The starting design was a 114-residue nanobody against a DUF3088 family protein from Alphaproteobacteria. Every structure and binding effect described here was predicted by computer, not measured. Residues are numbered sequentially along each chain, rather than by an antibody scheme.

Target: MKDQLFILAAPFPDGGFDWYCNDCATLEGAMLVNPHWVDKIDVRRVAFPRPRQEIVDLVGPDWQGCPMLVMDKDRAPGDAIIVGDYAILQDVRAIGRALTSRHGGAGPHP

Starting nanobody: QVQLVESGGGLVQVGGSLRLSCVVSGSTSFIGIVGWYRQAPGKRREMVADISFRGSTNYAGSVKGRFTISRDNAKKTSYLQMNNVKPEDTGVYYCRLITEKDYWGQGTQVTVSS

Here is the predicted structure of the unmutated complex.
């Protein structure tokens, strides 16, 4: 399975205002810097309201937070959370490091 | 990095009371829904109660009237007051913070004995 990167679609309405998710926006920028990732990963932009069914169908209802990187567990980084046959990351910097390590390109500056 | 740490679990007699606490630390505004979930052996994790930042609460039918959720936003802490506990309340109790992301604690064991 290709790596699955779940991003909150922006803008999203909440409480009468339009928003974007800060960490999701950071990864959108990282993808702009690393255009070759488009052939390496599946980017899935999901709506803000829960349940986020595309995520739930893949990893269940307990982990629906975005951004989320979902990987096959057999080559996942050690800090990933194991959910069934998958490994997930939700920390934006960990996601950036994992994408760079797995697919090359520019990584998050320390 | 956000950490949720539950405490207050243990052994309690049927009909007794227990108070669980969840302390949230790290880079978070604590502006989100705090929930308490539980998992009994061989069952799926289920919602027990949740509370919005403004204090609006929801309860599972099985605990309504017996459990009370609260939060102290200044301390980034949620409490679950468990009264008149039953054997069915036995399980691992988890704190969850729902923002754009999900954060879970490691859980605290509650065992209701006769």
């Amino acid at each position: 399975m290709k790596d699955q990167l779940f991003i909150l679609a922006a803008p999203f309405p909440d409480g009468g205002f339009d928003w974007y998710c800060n960490d999701c926006a950071t990864l959108e920028g990282a993808m702009l810097v690393n255009p070759h990732w488009v052939d390496k990963i599946d980017v899935r932009r999901v709506a803000f309201p829960r349940p986020r069914q595309e995520i739930v169908d893949l990893v269940g209802p307990d982990w629906q937070g975005c951004p989320m990187l979902v990987m096959d567990k057999d080559r996942a980084p050690g800090d990933a959370i194991i959910v069934g046959d998958y490994a997930i990351l939700q920390d934006v910097r960990a996601i950036g490091r994992a994408l760079t390590s797995r697919h090359g390109g520019a990584g998050p500056h320390p | 990095q956000v950490q949720l740490v539950e405490s207050g679990g243990g052994l309690v007699q049927v009909g007794g009371s227990l108070r669980l606490s969840c302390v949230v630390s790290g880079s978070t505004s604590f502006i989100g829904i705090v929930g308490w979930y539980r998992q009994a052996p061989g069952k799926r994790r289920e919602m027990v109660a949740d509370i919005s930042f403004r204090g609006s609460t929801n309860y599972a039918g099985s605990v309504k009237g017996r459990f009370t959720i609260s939060r102290d936003n200044a301390k980034k802490t949620s409490y679950l007051q468990m009264n008149n506990v039953k054997p069915e309340d036995t399980g691992v109790y988890y704190c969850r913070l729902i923002t754009e992301k999900d954060y879970w604690g490691q859980g605290t064991q509650v065992t209701v004995s006769s």

The nanobody sat mainly on target loops, using CDR3. The backbones of its T99 and E100 hydrogen-bonded to target R50, R52 and C66. Its K101 formed a salt bridge with target D23, and its D102 with target R50, which also lay near the like-charged binder R96. From the framework, R45 paired with target D62, and W104 rested against target D62 and W63.

Each variant was compared with the parent, the best design up to then. Edits always name binder residues.

## Variant 1: F30Y and I98Y

F30, in CDR1, had no persistent contact, and I98, in CDR3, grazed target R50. The double mutant was classed as affinity-enhancing in the prediction and became the parent.

Y30 lay against target D14 and hydrogen-bonded to it, while Y98 brushed target F48 and R50. Binder W104 lost its contacts with target D62 and W63. Tyrosine's hydroxyl plausibly gave CDR1 an anchor, though neither edit can be credited alone.

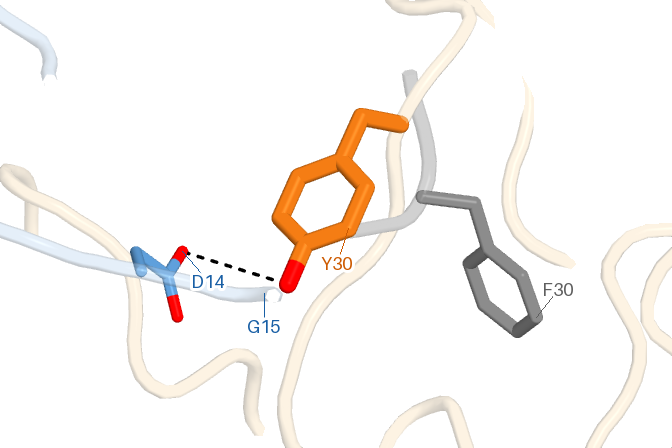
F30Y near target D14 and G15, with the old binder overlaid on the new pose; close-ups show old side chains gray, new ones orange and target residues blue. Here and below, any dashes link polar atoms that lie close in one sampled model; some don't hold up in repeat predictions, and the text doesn't count them.

## Variant 2: T99G and E100S

T99's backbone bonded to target R50 and R52. E100 touched target L8 and C21, and its backbone bonded to target R52 and C66. What followed these edits was a large predicted impairment.

No reliable pose emerged. Shrinking neighboring residues may have loosened CDR3 in this parent.

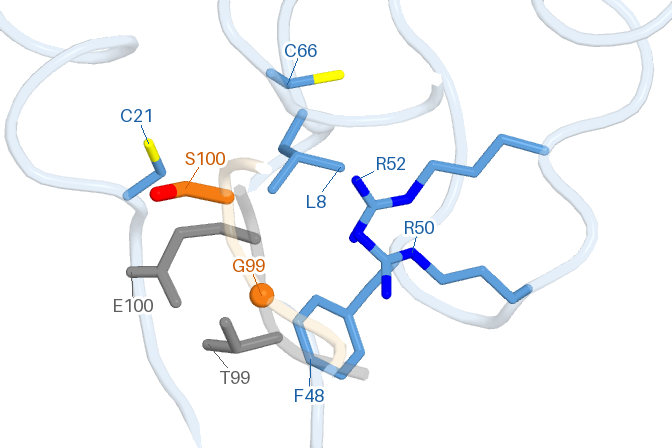
T99G and E100S on the parent's pose, near target C21, R50, R52 and C66.

## Variant 3: E100S

Here E100, the residue against target L8 and C21, was shortened alone. Predicted binding was much weaker.

The binder could not be placed with confidence. Serine can make the same backbone bonds, so the contacts offer no clear explanation.

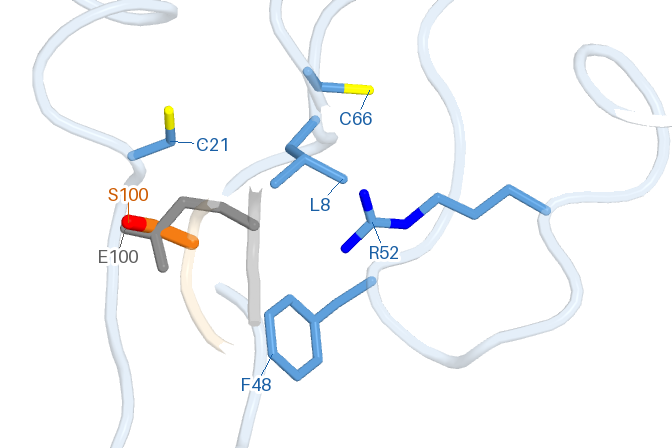
E100S on the parent's pose, near target L8, C21 and C66.

## Variant 4: R54F and E100S

R54, in CDR2, had no lasting contact, while E100 bonded to target R52 and C66. The computed effect on binding was strongly detrimental.

The pose was again uncertain. E100S had done this alone, so little could be learned about R54F.

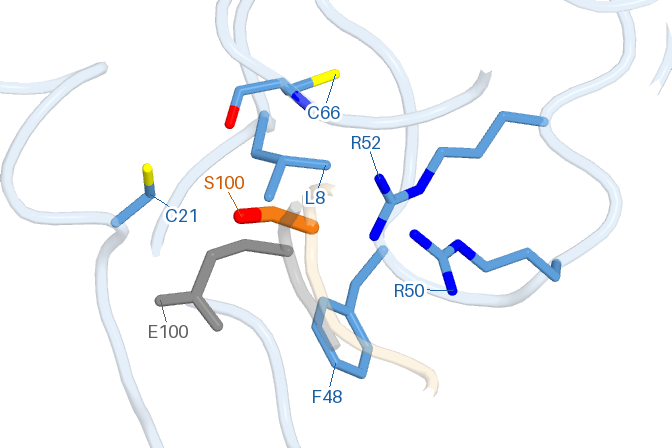
E100S on the parent's pose, near target C21, R52 and C66.

## Variant 5: R54F and T99G

This variant changed the non-contacting R54 and T99, whose backbone held target R50 and R52. It was classed as sharply affinity-reducing in the model.

No dependable complex resulted. Glycine's flexibility might have mattered in this combination, but the edits were not separated.

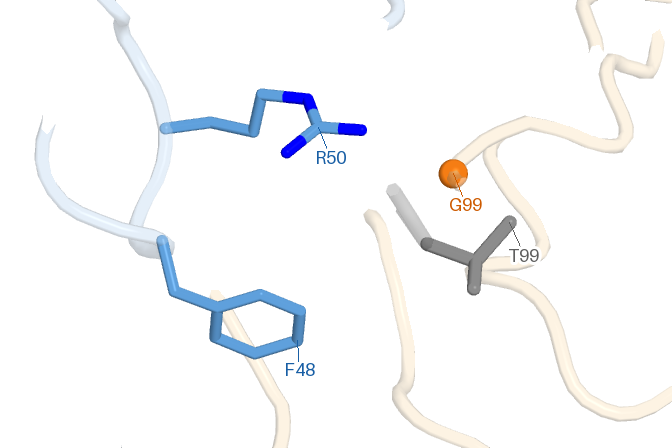
T99G near target F48 and R50.

## Variant 6: I33T and T99G

I33, in CDR1, had no stable target contact, and T99 bonded to target R50 and R52. These changes brought a predicted enhancement, and both were carried forward.

G99 kept the backbone bonds, T33 made no steady contact, and binder K101 and D102 lost some packing. The contacts do not explain the gain; T33 may have acted indirectly, through loop shape.

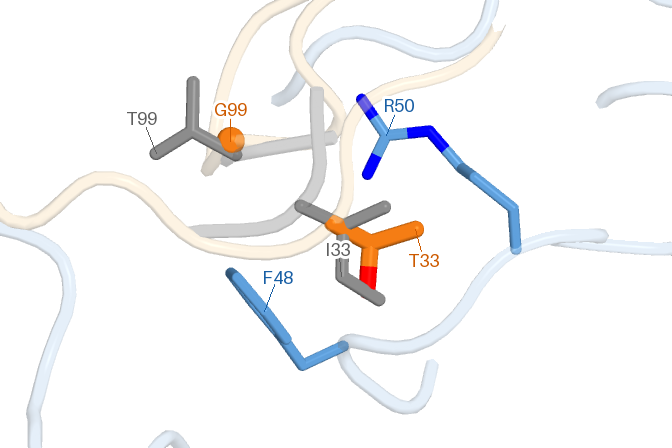
I33T and T99G, with target F48 and R50.

## Variant 7: Y30F and Y98R

Y30 rested against target D14, and Y98 against target R50. Binding after these edits was predicted to be far weaker.

No convincing pose was found. Phenylalanine lacks tyrosine's hydroxyl, and arginine would put positive charge beside target R50; either could have contributed.

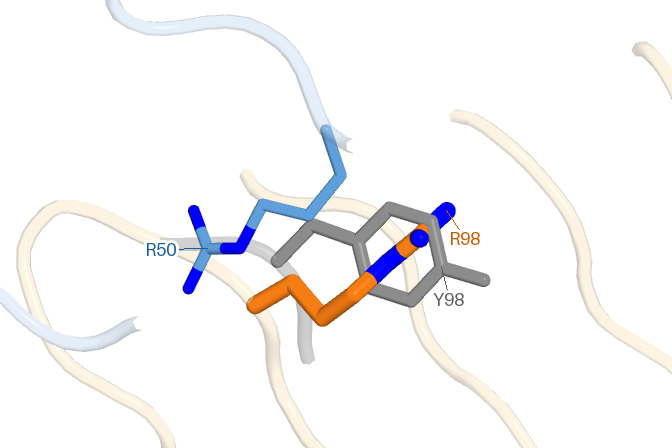
Y98R near target R50.

## Variant 8: G99H and D102S

G99's backbone bonded to target R50 and R52. D102 formed a salt bridge with target R50 and bonded to the backbone of target Q64 and G65. The modelled effect was very unfavorable.

The binder's position was unresolved. Serine cannot replace the salt bridge, and histidine may have crowded the loop.

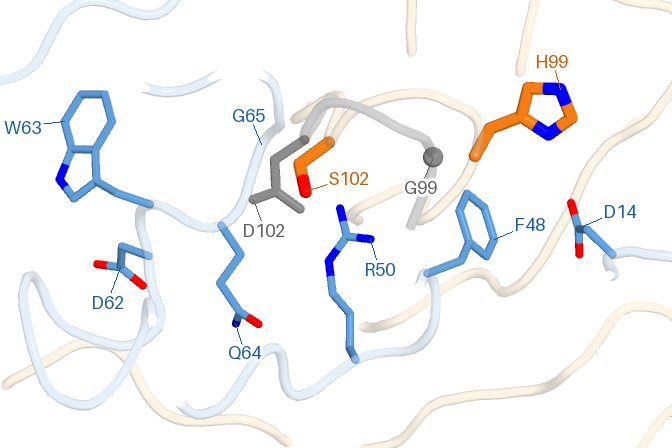
G99H and D102S on the parent's pose, near target R50, Q64 and G65.

## Variant 9: Y98L and E100Y

Y98 leaned on target R50, and E100 on target L8 and C21. The prediction classed this mutant as affinity-reducing.

L98 still met target R50. Y100 kept the backbone bonds and target C21 but not L8, while binder Y30 reached target W19. Leucine may suit arginine less well than an aromatic ring does, or Y100 may have been too bulky.

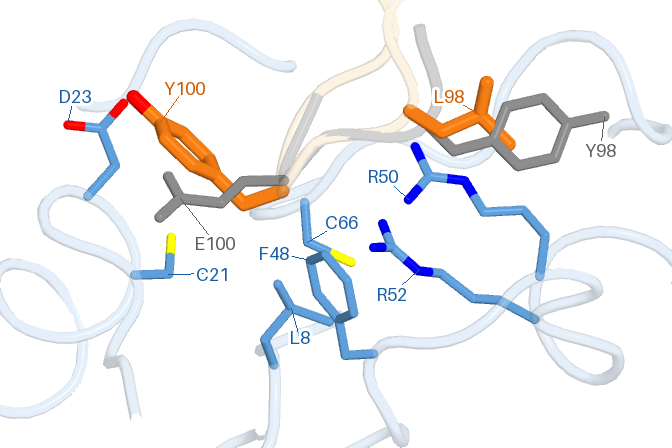
Y98L and E100Y near target L8, C21 and R50.

## Variant 10: E100S

E100, still touching target L8 and C21, was shortened in the parent carrying T33 and G99. The result was a predicted enhancement, and this variant became the parent.

S100 lost target L8 but kept C21 and the backbone bonds. Binder Y30 gained a bond to target G15's backbone and contact with W19, and binder F53 settled against target G15. A smaller residue perhaps let CDR1 and CDR2 approach. Context mattered: this sequence differed from variant 2 only by I33T.

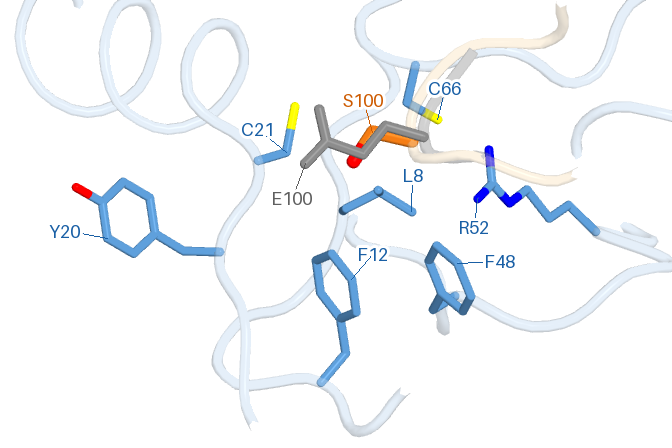
E100S near target L8, C21, R52 and C66.

## Variant 11: G32H and S100W

G32, in CDR1, skimmed target D14, and S100 sat against target C21. Computed binding was much weaker afterward.

No trustworthy pose remained. Both edits added bulk where space was probably limited.

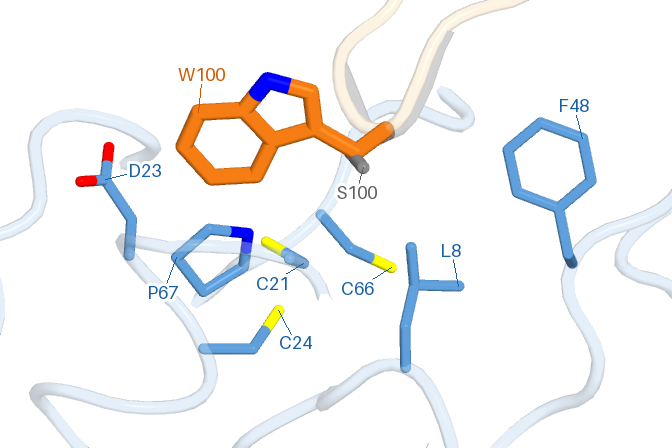
S100W on the parent's pose, near target C21, D23 and C66.

## Variant 12: R54F

R54 now lightly touched target G15 and G16. The predicted effect of R54F was about neutral, and the parent was retained.

F54 lay against both glycines, and binder Y30 added packing with target G15. These peripheral contacts apparently contributed little, or merely offset the loss of arginine.

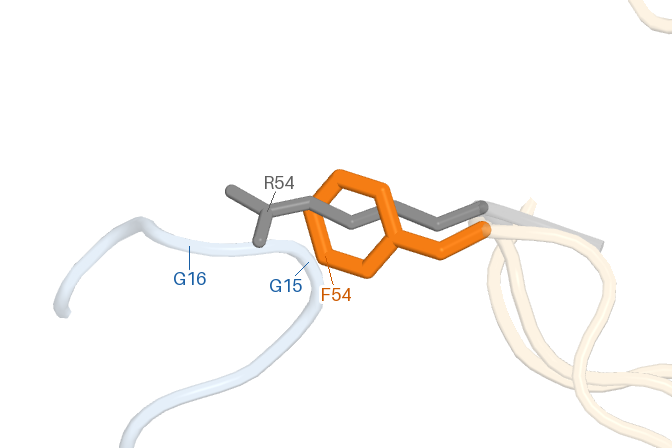
R54F near target G15 and G16.

## Variant 13: F53W and K101G

F53 contacted target G15, while K101 paired with target D23 and bonded through its backbone to target R50. The mutant was classed as strongly affinity-reducing in the calculation.

Its placement was unreliable. Losing the salt bridge is a plausible cause, though the larger ring could share responsibility.

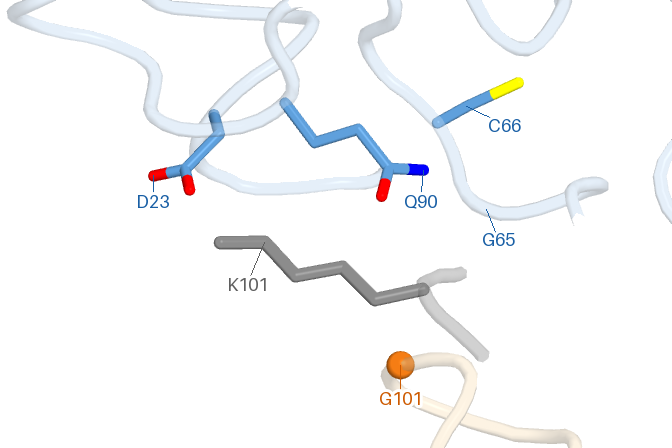
K101G on the parent's pose, near target D23.

## Variant 14: G32R and D102K

G32 lay just within reach of target D14, and D102 engaged target R50, Q64 and G65. A large predicted impairment followed these edits.

The model settled on no credible pose. Lysine would turn attraction to target R50 into repulsion, and R32 may not have fitted.

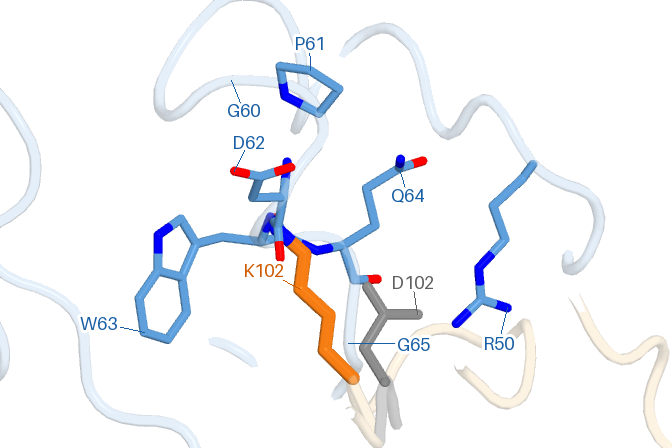
D102K on the parent's pose, near target R50, D62 and Q64.

## Variant 15: F53L and S100G

F53 rested on target G15, and S100 touched target C21 and bonded to R52 and C66. Binding was expected to be far weaker.

The arrangement was uncertain. Consecutive glycines could have left CDR3 too flexible, and leucine removed a flat packing surface.

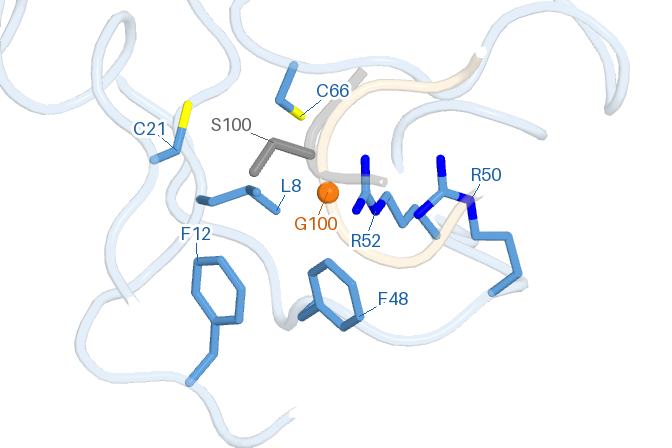
S100G on the parent's pose, near target C21, R52 and C66.

## Variant 16: Y30F and Y98W

Y30 hydrogen-bonded to target D14 and G15 and lay against D14 and W19; Y98 contacted target R50. The modelled effect was severely detrimental.

No pose was well supported. The missing hydroxyl was again a suspect, but so was tryptophan's bulk.

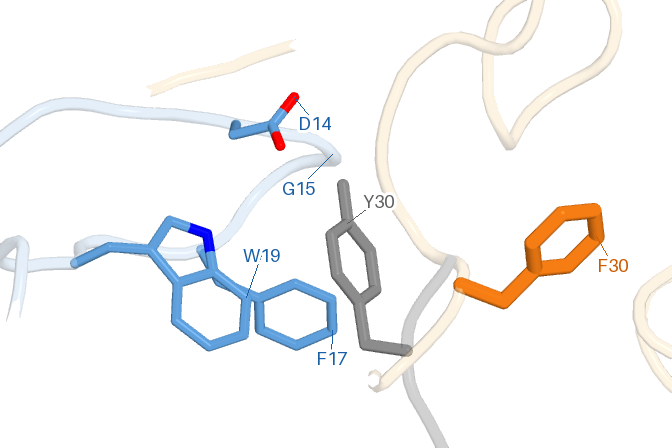
Y30F on the parent's pose, near target D14, G15 and W19.

## Variant 17: Y30V

This edit changed only Y30, the partner of target D14, G15 and W19. The prediction classed it as heavily affinity-reducing.

The binder had no assured position. Valine lacks both ring and hydroxyl, so the result supported Y30 as an anchor without showing which feature mattered more.

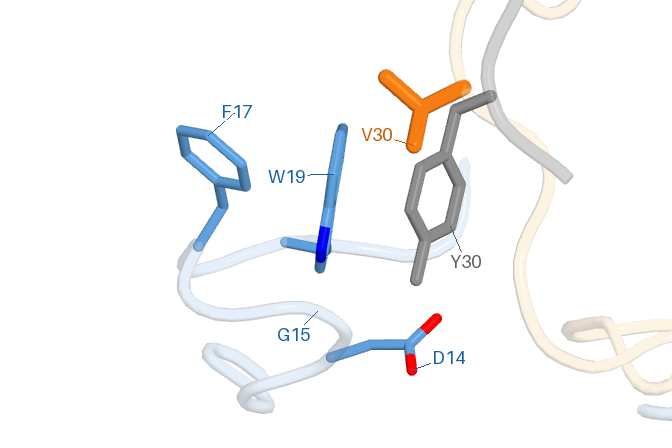
Y30V near target D14, G15, F17 and W19.

## Variant 18: L97N and G99A

L97, in CDR3, grazed target R50, and G99's backbone bonded to target R50 and R52. The computed consequence was a major impairment.

No clear pose emerged. Polar asparagine may have disturbed the loop's support, or alanine its shape.

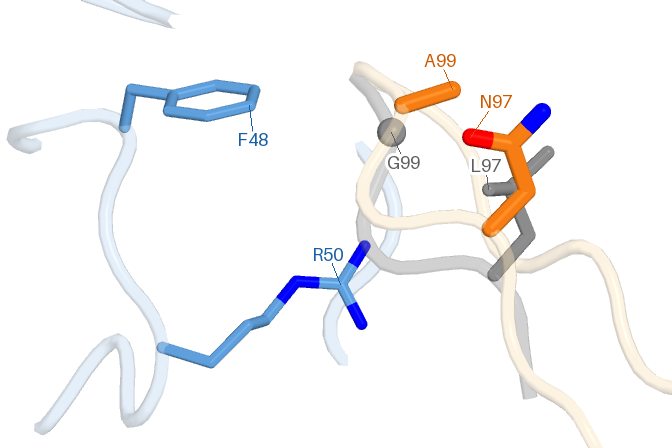
L97N and G99A near target F48 and R50.

## What this target wants

The best design was variant 10, carrying F30Y, I33T, I98Y, T99G and E100S. Its predicted binding was far better than the start's, although its modelled interface was only moderately confident.

Final nanobody: QVQLVESGGGLVQVGGSLRLSCVVSGSTSYIGTVGWYRQAPGKRREMVADISFRGSTNYAGSVKGRFTISRDNAKKTSYLQMNNVKPEDTGVYYCRLYGSKDYWGQGTQVTVSS

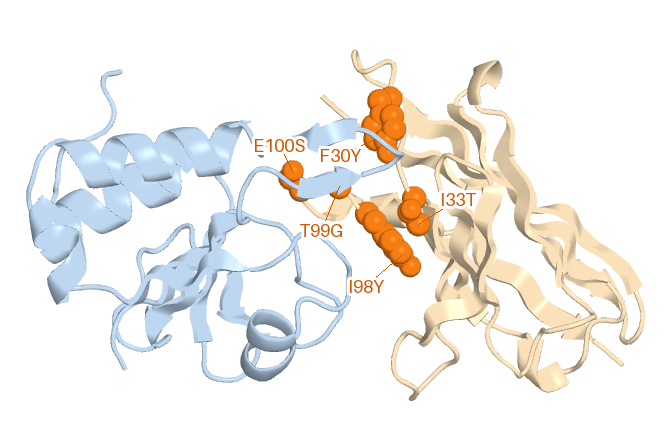
The final complex, with the target pale blue, the binder pale orange and side chains that differ from the start as orange spheres.

The predictions favor a CDR3 whose backbone bonds to target R50, R52 and C66. Small residues at binder positions 99 and 100 suited it, but only in designs that also had T33. Beside them, the preferred design had positive K101 facing target D23, and negative D102 and aromatic Y98 facing target R50. Framework R45 paired with target D62 but was never varied.

The predictions also favor tyrosine at binder position 30, against target D14, G15 and W19, with F53 nearby, while position 54 accepted arginine or phenylalanine. They argue against replacing Y30 and, less firmly because those edits came in pairs, against bulk at 32, 99 or 100, breaking the CDR3 salt bridges, or adding positive charge near target R50.